# Recognition of RimM by a helical minibinder

The target was ribosome maturation factor RimM from Armatimonadota: MTLDQTENTKTAEDFSVMAAQIAGAHGVSGNLRLRLIGANPEVTARTFQPGQIVVLRKEGDDAGRQLTVQSVRKQSQPKGAWIARFKEVNDRNEAEALFGHAIFIRETERPSLPEGEFYVDQLIGLSIVTDAGRALGKLTDVLNTPANDVYVTDKNALIPAVSEFVLSVDVPGGVITVRDVPGLLD

The starting binder had 89 residues: SEKEKEFKEIAKEYEKLEKEKEEIYLKELKTVVKVAKQILYIKENGLEDDEKAREKLEEFEKKAEIYQDAIADLEKDLDFLEDLLEDLE

Backbone model:
């Protein structure tokens, strides 16, 4: 008797990109308040299209619940929240059960960014070096400001994401190259 | 020739504006670093509701925006001069 031991390696879940976190229920009909992931919430919001399938799961879980997007909208108030509706979530109790979950989309469903723009998760962990070869550490955070984003490294370097200063971003190569400006990058 | 003189005068103006743009880029970079430092200072010290800390942040942010606008204006002027230089060749 031959035991057939075939290793079935499942591809990493296609829904691997976190696009939003559930911040709570909104109203009584199953609407959800979202915290959108990314440097530009308007760009992230365009990811969500009516009829799109997404997966809701907690960070670190391999599996989750598939839901169908009905709408994602911004409230018209000055500090308006992002509000989502899903076909399968139709009352407040269902919505409250989803607190602490995140919304994951397929990598292929990310909006195309203009050349020279990147998602934050693409940048985390890249090495930042100057064009003179000086190492500034690995990118750990991106601070959003009205004027410019700022890269923060594990060596506490603060790198303004200004187009003439950031010379290249090589995501496959794992390196961001910036101008070496004495006195600025202390 | 007359074209050569005009080309040289425009190229000299182009170089002047490029130098001015570079100086303003340095000021912008320094200001954006101040913005980032103020953001981190506010976070680390729980000063999100402190009016003085927020006003300082806003002051730096407005300054950075002014430099960005000046750079954008200079880039338009540089593009115009580049077109003139191409027409003379």
């Amino acid at each position: 008797m031959t035991l057939d031991q075939t290793e079935n390696t499942k591809t990493a879940e296609d829904f691997s990109v976190m696009a939003a976190q559930i911040a709570g229920a909104h109203g009584v009909s199953g609407n959800l308040r979202l915290r959108l992931i990314g440097a530009n919430p308007e760009v992230t919001a365009r990811t969500f299209q009516p009829g799109q399938i997404v997966v809701l799961r907690k960070e670190g879980d391999d599996a989750g619940r598939q839901l169908t997007v009905q709408s994602v909208r911004k409230q018209s108030q000055p500090k308006g929240a992002w509000i989502a509706r899903f076909k399968e979530v139709n009352d407040r109790n269902e919505a409250e059960a989803l607190f602490g979950h995140a919304i994951f989309i397929r990598e292929t469903e990310r909006p195309s960014l203009p050349e020279g723009e990147f998602y934050v998760d693409q940048l985390i962990g890249l090495s930042i070096v100057t064009d003179a070869g000086r190492a500034l550490g690995k990118l750990t955070d991106v601070l959003n400001t009205p004027a410019n984003d700022v890269y923060v490294t594990d060596k506490n370097a603060l790198i303004p994401a200004v187009s003439e200063f950031v010379l290249s971003v090589d995501v496959p190569g794992g390196v961001i190259t910036v101008r070496d400006v004495p006195g600025l990058l202390d | 020739s007359e074209k050569e003189k005009e080309f040289k005068e425009i190229a000299k103006e182009y170089e002047k504006l490029e130098k001015e743009k570079e100086e303003i880029y340095l000021k912008e970079l320094k200001t954006v670093v101040k913005v980032a430092k103020q953001i981190l200072y506010i976070k680390e010290n729980g000063l999100e509701d402190d009016e003085k800390a927020r006003e300082k942040l806003e002051e730096f942010e407005k300054k950075a925006e002014i430099y960005q606008d000046a750079i954008a204006d200079l880039e338009k002027d540089l593009d115009f001069l580049e077109d003139l230089l191409e027409d003379l060749e």

The site on RimM combined hydrophobic strand residues (Leu143, Val150, Leu158, Pro160) with loops bearing Thr145 to Asn148, Val162 to Phe165, Arg179 and Leu184. The binder laid its first helix across this surface, while its second met the loop around target Ala147.

All structures and changes in binding were computed, not measured. Each mutant was made from the baseline, the best design up to that point. Mutated residues belong to the binder, and their contact partners to the target.

## 1. Glu22→Gln

Glu22, in the first helix, formed a salt bridge with target Arg179. The Gln22 form was predicted to grip RimM about as tightly as the baseline and was not kept. Glutamine found no lasting partner, suggesting that the bridge contributed little net stability.

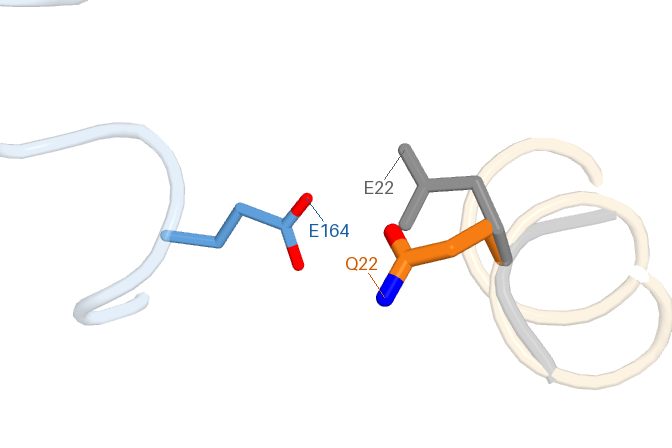
Glu22→Gln near target Glu164, with the old binder overlaid on the new pose, the old side chain gray, the new one orange and the target residue blue. Throughout, dashed lines are the polar contacts of just the one model drawn; only those that persist from model to model count as bonds in the text.

## 2. Tyr25→Phe

Tyr25, in the first helix, lay against target Val162 and Glu164. The mutant was expected to bind far more tightly and became the baseline. Phe25 retained Glu164 and exchanged Val162 for Phe165 and Arg179. Without a hydroxyl, which is costly to remove from water, the ring probably settled more readily among these loop residues.

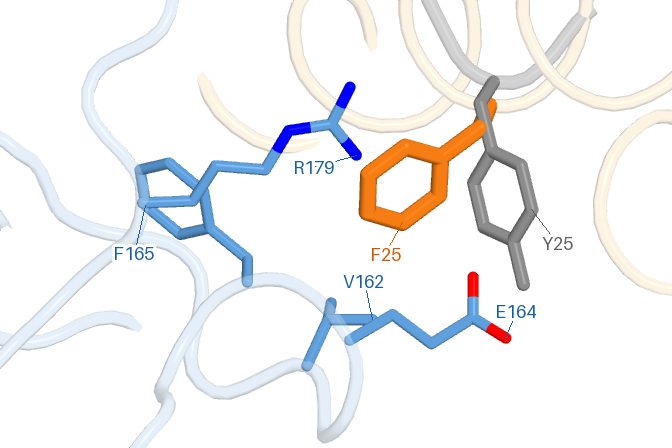
Tyr25→Phe among target Val162, Glu164, Phe165 and Arg179, with the old binder overlaid on the new pose.

## 3. Lys21→Arg/Leu26→Ile/Lys43→Arg

Along the first helix, Lys21 paired with target Glu164, Leu26 touched Val181, and Lys43 had no regular partner. In a word, the prediction was neutral, and the baseline stood. Arg21 and Ile26 preserved the old contacts, and Arg43 formed a salt bridge with target Asp141. Binder Phe25 gained Val162 while binder Leu40 lost Leu158, so small effects may have cancelled.

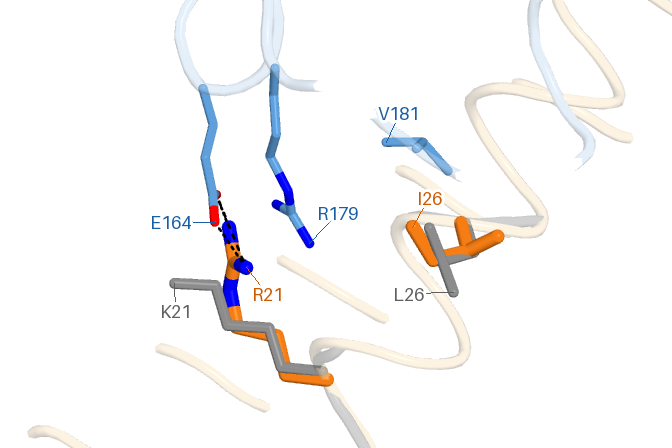
Leu26→Ile and Lys21→Arg beside target Glu164, Arg179 and Val181.

## 4. Leu26→Ile/Val32→Ile/Glu44→Lys

In the same helix, Leu26 touched target Val181, Val32 rested on Asn148 and Pro160, and Glu44 made no sustained contact. Predicted affinity increased, and all three mutations were carried forward. The isoleucines kept the same partners, while binder Phe25 gained Val162 and binder Lys21 lost its salt bridge. The larger Ile32 may have filled space over Pro160, but its effect was not isolated.

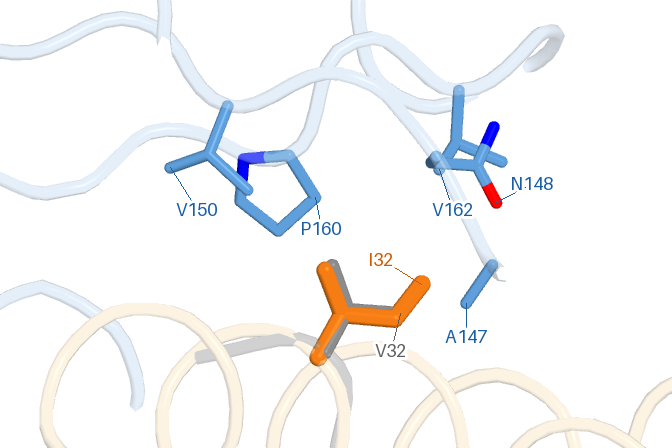
Val32→Ile facing target Asn148, Val150 and Pro160.

## 5. Leu29→Pro/Lys37→Arg/Leu40→Glu

Leu29 sat among target Pro160, Val162, Phe165 and Leu184. Farther along the first helix, Lys37 touched Leu158, and Leu40 covered Leu143 and Leu158. Following these mutations, modelled binding was severely impaired, and the mutant was discarded. No reliable pose emerged. Proline could have distorted the helix, and glutamate would have brought charge onto a hydrophobic patch.

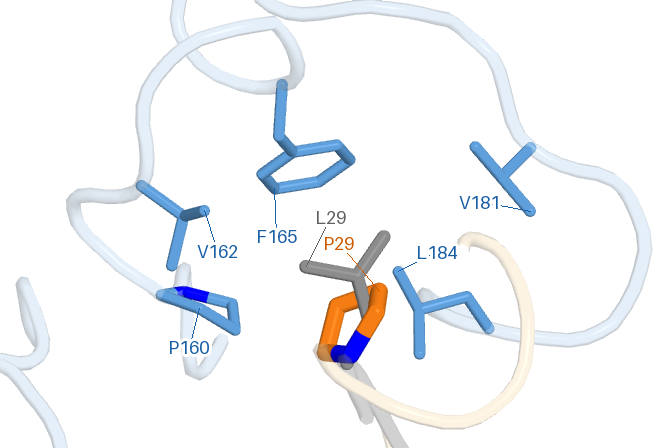
Leu29→Pro, placed on the earlier pose, among target Pro160, Val162, Phe165 and Leu184.

## 6. Leu29→Val/Lys30→Ile/Ile39→Leu

Leu29 occupied its hydrophobic cluster, neighbouring Lys30 leaned on target Leu184, and Ile39 met Thr145. This form was predicted to hold RimM less tightly and was set aside. Val29 no longer reached Val162 or Leu184, Ile30 lost Leu184, and binder Phe25 lost Val162, although Leu39 retained Thr145. Thinner packing around the cluster was a likely cause.

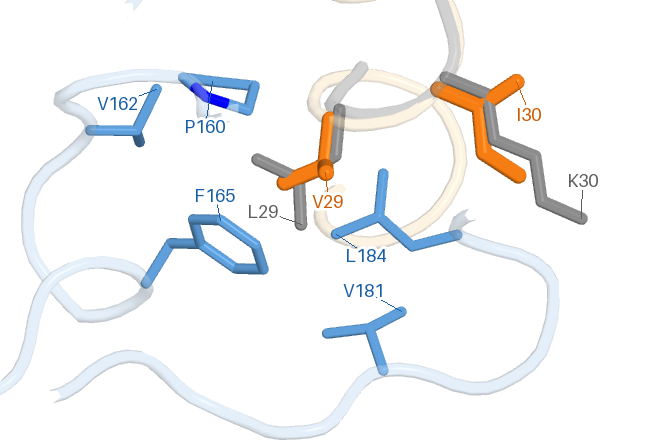
Leu29→Val and Lys30→Ile near target Pro160, Val162, Phe165 and Leu184.

## 7. Gln68→His

Gln68, in the second helix, made a hydrogen bond to target Asn148. The mutant was expected to bind about as tightly as the baseline, which was retained. His68 made no persistent contact, implying that the bond was dispensable, perhaps because water could replace it.

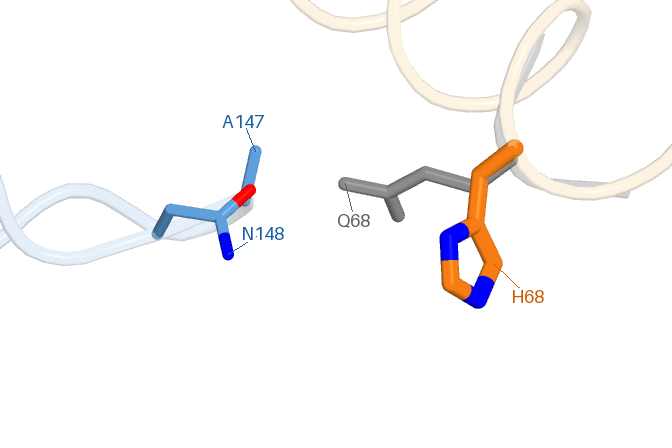
Gln68→His beside target Ala147 and Asn148.

## 8. Ile26→Val/Val35→Thr/Ala64→Trp

Ile26 touched target Val181, Val35 met Thr145, and Ala64 grazed Ala147 from the second helix. The computed verdict was neutral, and nothing was adopted. Val26 and Thr35 kept their partners and Trp64 lay against Ala147, but binder Ala36 lost Leu158. Added packing at the rim may have offset losses elsewhere.

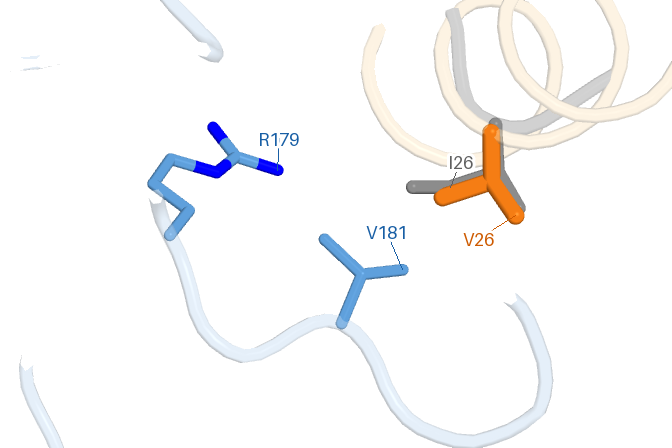
Ile26→Val beside target Arg179 and Val181.

## 9. Glu28→Gln/Leu29→Ile/Val33→Ala

In the first helix, Glu28 brushed target Asn148, Leu29 filled its cluster, and Val33 spanned Leu158 and Pro160. Predicted affinity decreased, so the baseline stayed. Gln28 only grazed Val162, Ile29 lost Pro160 and Val162, and Ala33 scarcely reached its partners. Binder Phe25 and Leu40 also shed contacts. Altered branching at 29 and a shorter side chain at 33 plausibly loosened the hydrophobic fit.

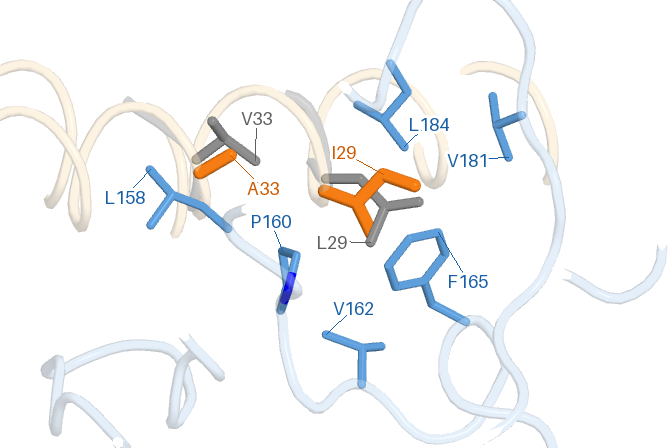
Leu29→Ile and Val33→Ala over target Leu158, Pro160, Val162, Phe165 and Leu184.

## 10. Val33→Thr/Lys37→Arg/Glu61→Met

Val33 rested on target Leu158 and Pro160, Lys37 on Leu158, and second-helix Glu61 on Pro146. The complex showed essentially unchanged binding in the model, and the baseline remained. Thr33 kept only Leu158, Arg37 skimmed it, and Met61 retained Pro146. Binder Ala36 and Leu40 lost Leu158, while binder Val35 gained Ala147 and Ile39 gained Leu143. Threonine's valine-like shape may have helped the interface tolerate this redistribution.

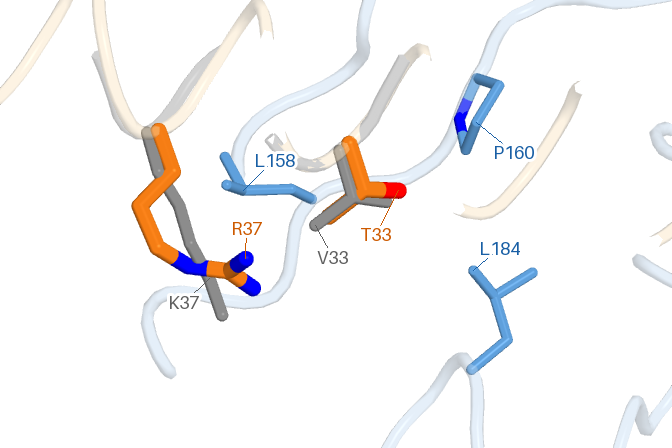
Val33→Thr and Lys37→Arg near target Leu158, Pro160 and Leu184.

## 11. Ile26→Val/Ile32→Arg/Lys43→Phe

Ile26 touched target Val181, Ile32 lay on Asn148 and Pro160, and Lys43 just reached Leu143. This form was predicted to grip far less tightly and was dropped. It could not be positioned with confidence. Val26 had been tolerated in mutant 8, and a long, charged arginine seemed ill suited to the space over Pro160, but a role for Phe43 could not be excluded.

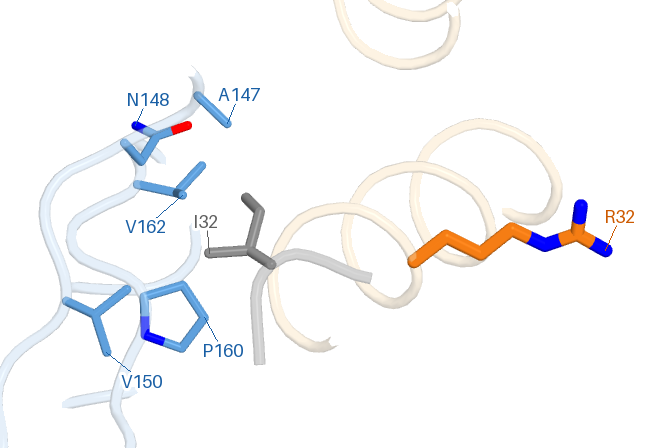
Ile32→Arg, placed on the earlier pose, facing target Asn148, Val150 and Pro160.

## 12. Asp49→Lys/Gln68→Lys/Asp73→Glu

Gln68 bonded to target Asn148, whereas Asp49 in the binder's loop and Asp73 in its second helix had no regular partners. The mutant was expected to bind about as tightly and was not retained. None of the new side chains engaged RimM steadily, again suggesting that the Gln68 hydrogen bond mattered little.

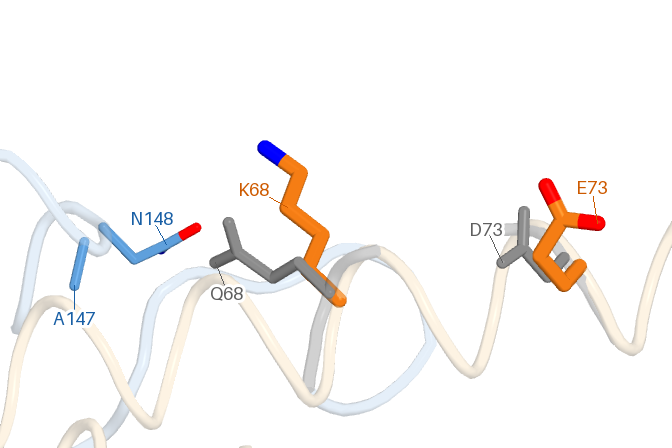
Gln68→Lys and Asp73→Glu with target Ala147 and Asn148.

## 13. Glu22→Trp/Ile39→Asn/Ala64→Met

Glu22 paired with target Arg179, Ile39 rested on Thr145, and Ala64 grazed Ala147. In short, the prediction was much worse, and the baseline held. With no dependable pose, contacts could not explain the loss. Polar Asn39 might have removed useful packing, or bulky Trp22 might have crowded the Arg179 loop.

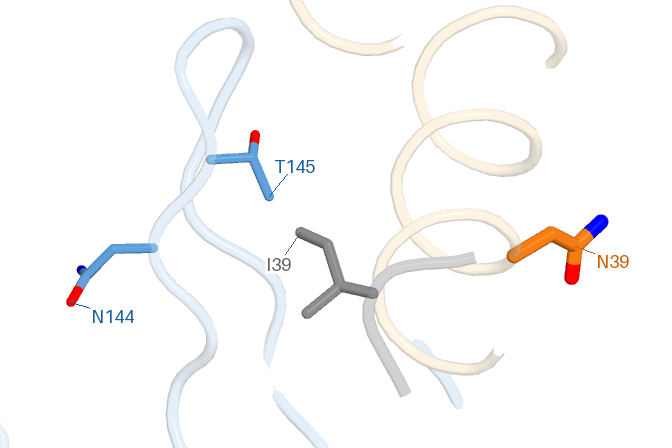
Ile39→Asn, placed on the earlier pose, beside target Asn144 and Thr145.

## 14. Phe7→Tyr/Glu28→Arg/Val35→Ile

In the first helix, Phe7 had no lasting target contact, Glu28 brushed Asn148, and Val35 met Thr145. Computed affinity increased, and this mutant became the baseline. Tyr7 remained unengaged, Arg28 made a hydrogen bond to Asn148, and Ile35 stayed on Thr145. Binder Glu75 also no longer lay near the like-charged target Glu164. The new bond, fuller packing and reduced repulsion could each have contributed.

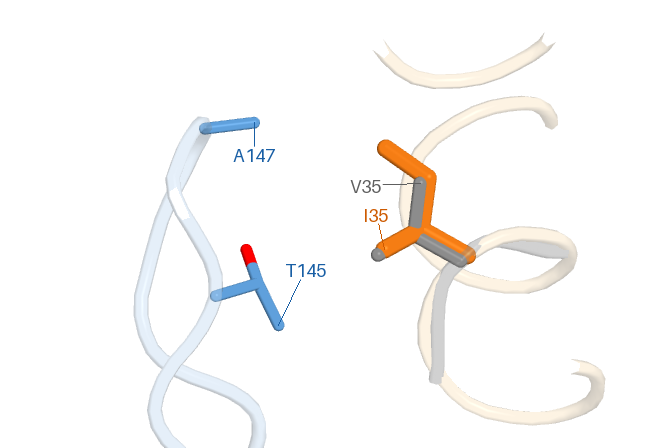
Val35→Ile beside target Thr145 and Ala147.

## 15. Phe25→Met/Ile35→Arg/Leu40→Lys

Phe25 nestled among target Val162, Glu164, Phe165 and Arg179, Ile35 touched Thr145, and Leu40 covered Leu143 and Leu158. After these mutations, predicted binding was greatly impaired, and none was kept. Met25 retained only Glu164, Arg35 skimmed Thr145 and Pro146, and Lys40 still lay on both leucines. Binder Arg28 lost its hydrogen bond, and binder Leu29 lost Val162. Removing the ring while charging two nonpolar positions probably weakened packing along the helix.

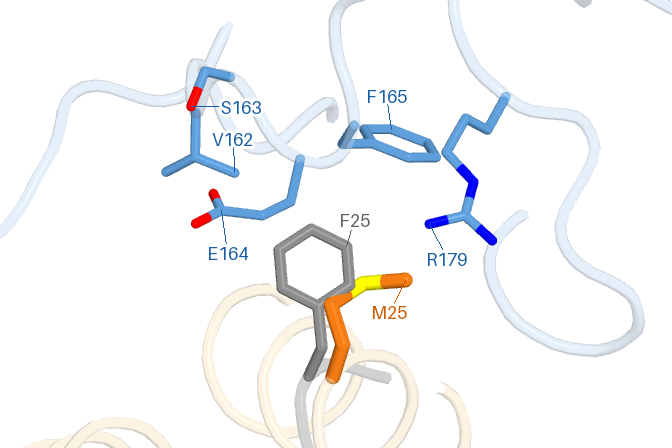
Phe25→Met among target Val162, Glu164, Phe165 and Arg179.

## 16. Lys30→Glu

Lys30 leaned on target Leu184. The Glu30 form was predicted to grip about as tightly, leaving the baseline in place. Glutamate kept the contact, which suggested that it depended on the side chain's methylene groups rather than the sign of its charge.

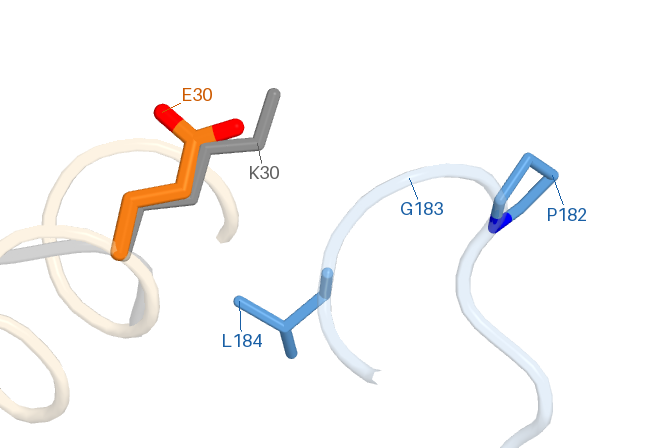
Lys30→Glu beside target Pro182, Gly183 and Leu184.

## 17. Ile32→Val/Ile35→Thr/Ile39→Leu

Ile32 lay on target Asn148 and Pro160, while Ile35 and Ile39 both met Thr145. The mutant was expected to bind more weakly and was not adopted. Val32 lost Asn148, whereas Thr35 and Leu39 stayed on Thr145. Reduced nonpolar bulk at 32 and 35 was a plausible cause, although Leu39 had also appeared in mutant 6 and might have contributed.

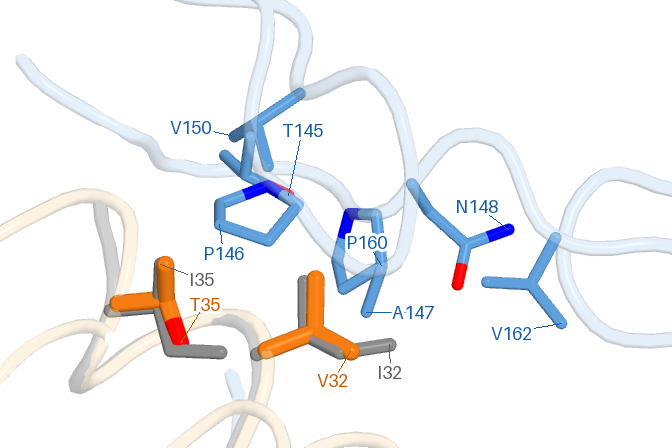
Ile32→Val and Ile35→Thr near target Thr145, Asn148 and Pro160.

## The final design

The best design was mutant 14, predicted to bind far better than the starting binder. It carried Phe7→Tyr/Tyr25→Phe/Leu26→Ile/Glu28→Arg/Val32→Ile/Val35→Ile/Glu44→Lys.

Its sequence was: SEKEKEYKEIAKEYEKLEKEKEEIFIKRLKTIVKIAKQILYIKKNGLEDDEKAREKLEEFEKKAEIYQDAIADLEKDLDFLEDLLEDLE

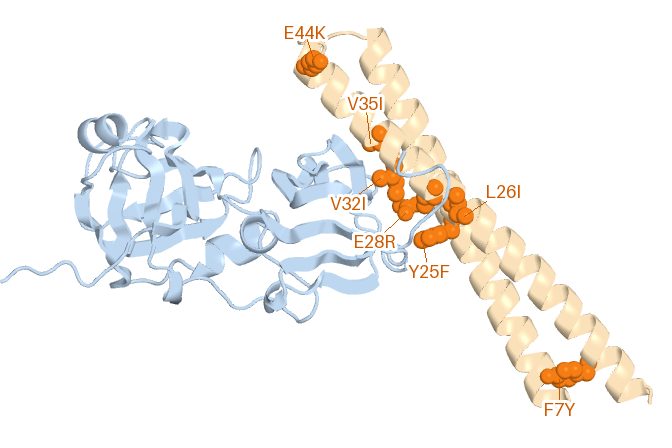
The final complex, with RimM pale blue, the binder pale orange and side chains that differ from the start as orange spheres.

## What the predictions favored

The predictions favored a continuous nonpolar face on the binder's first helix. Phenylalanine at 25, against target Phe165 and Arg179, gave the only gain traced to a single mutation. Combined mutations pointed to leucine at 29 in the hydrophobic cluster, isoleucine at 32 over Pro160, a valine-sized residue at 33, isoleucines at 35 and 39 against Thr145, and leucine at 40 over Leu143 and Leu158.

Polar contacts appeared more negotiable. Arg28, bonded to target Asn148, belonged to a favorable combination, but the salt bridge from binder position 22, the hydrogen bond from 68 and the positive charge at 30 could each be given up. Predicted affinity fell with combinations that thinned the central packing, and fell most with those that put proline at 29, asparagine at 39, or charge at 32, 35 or 40.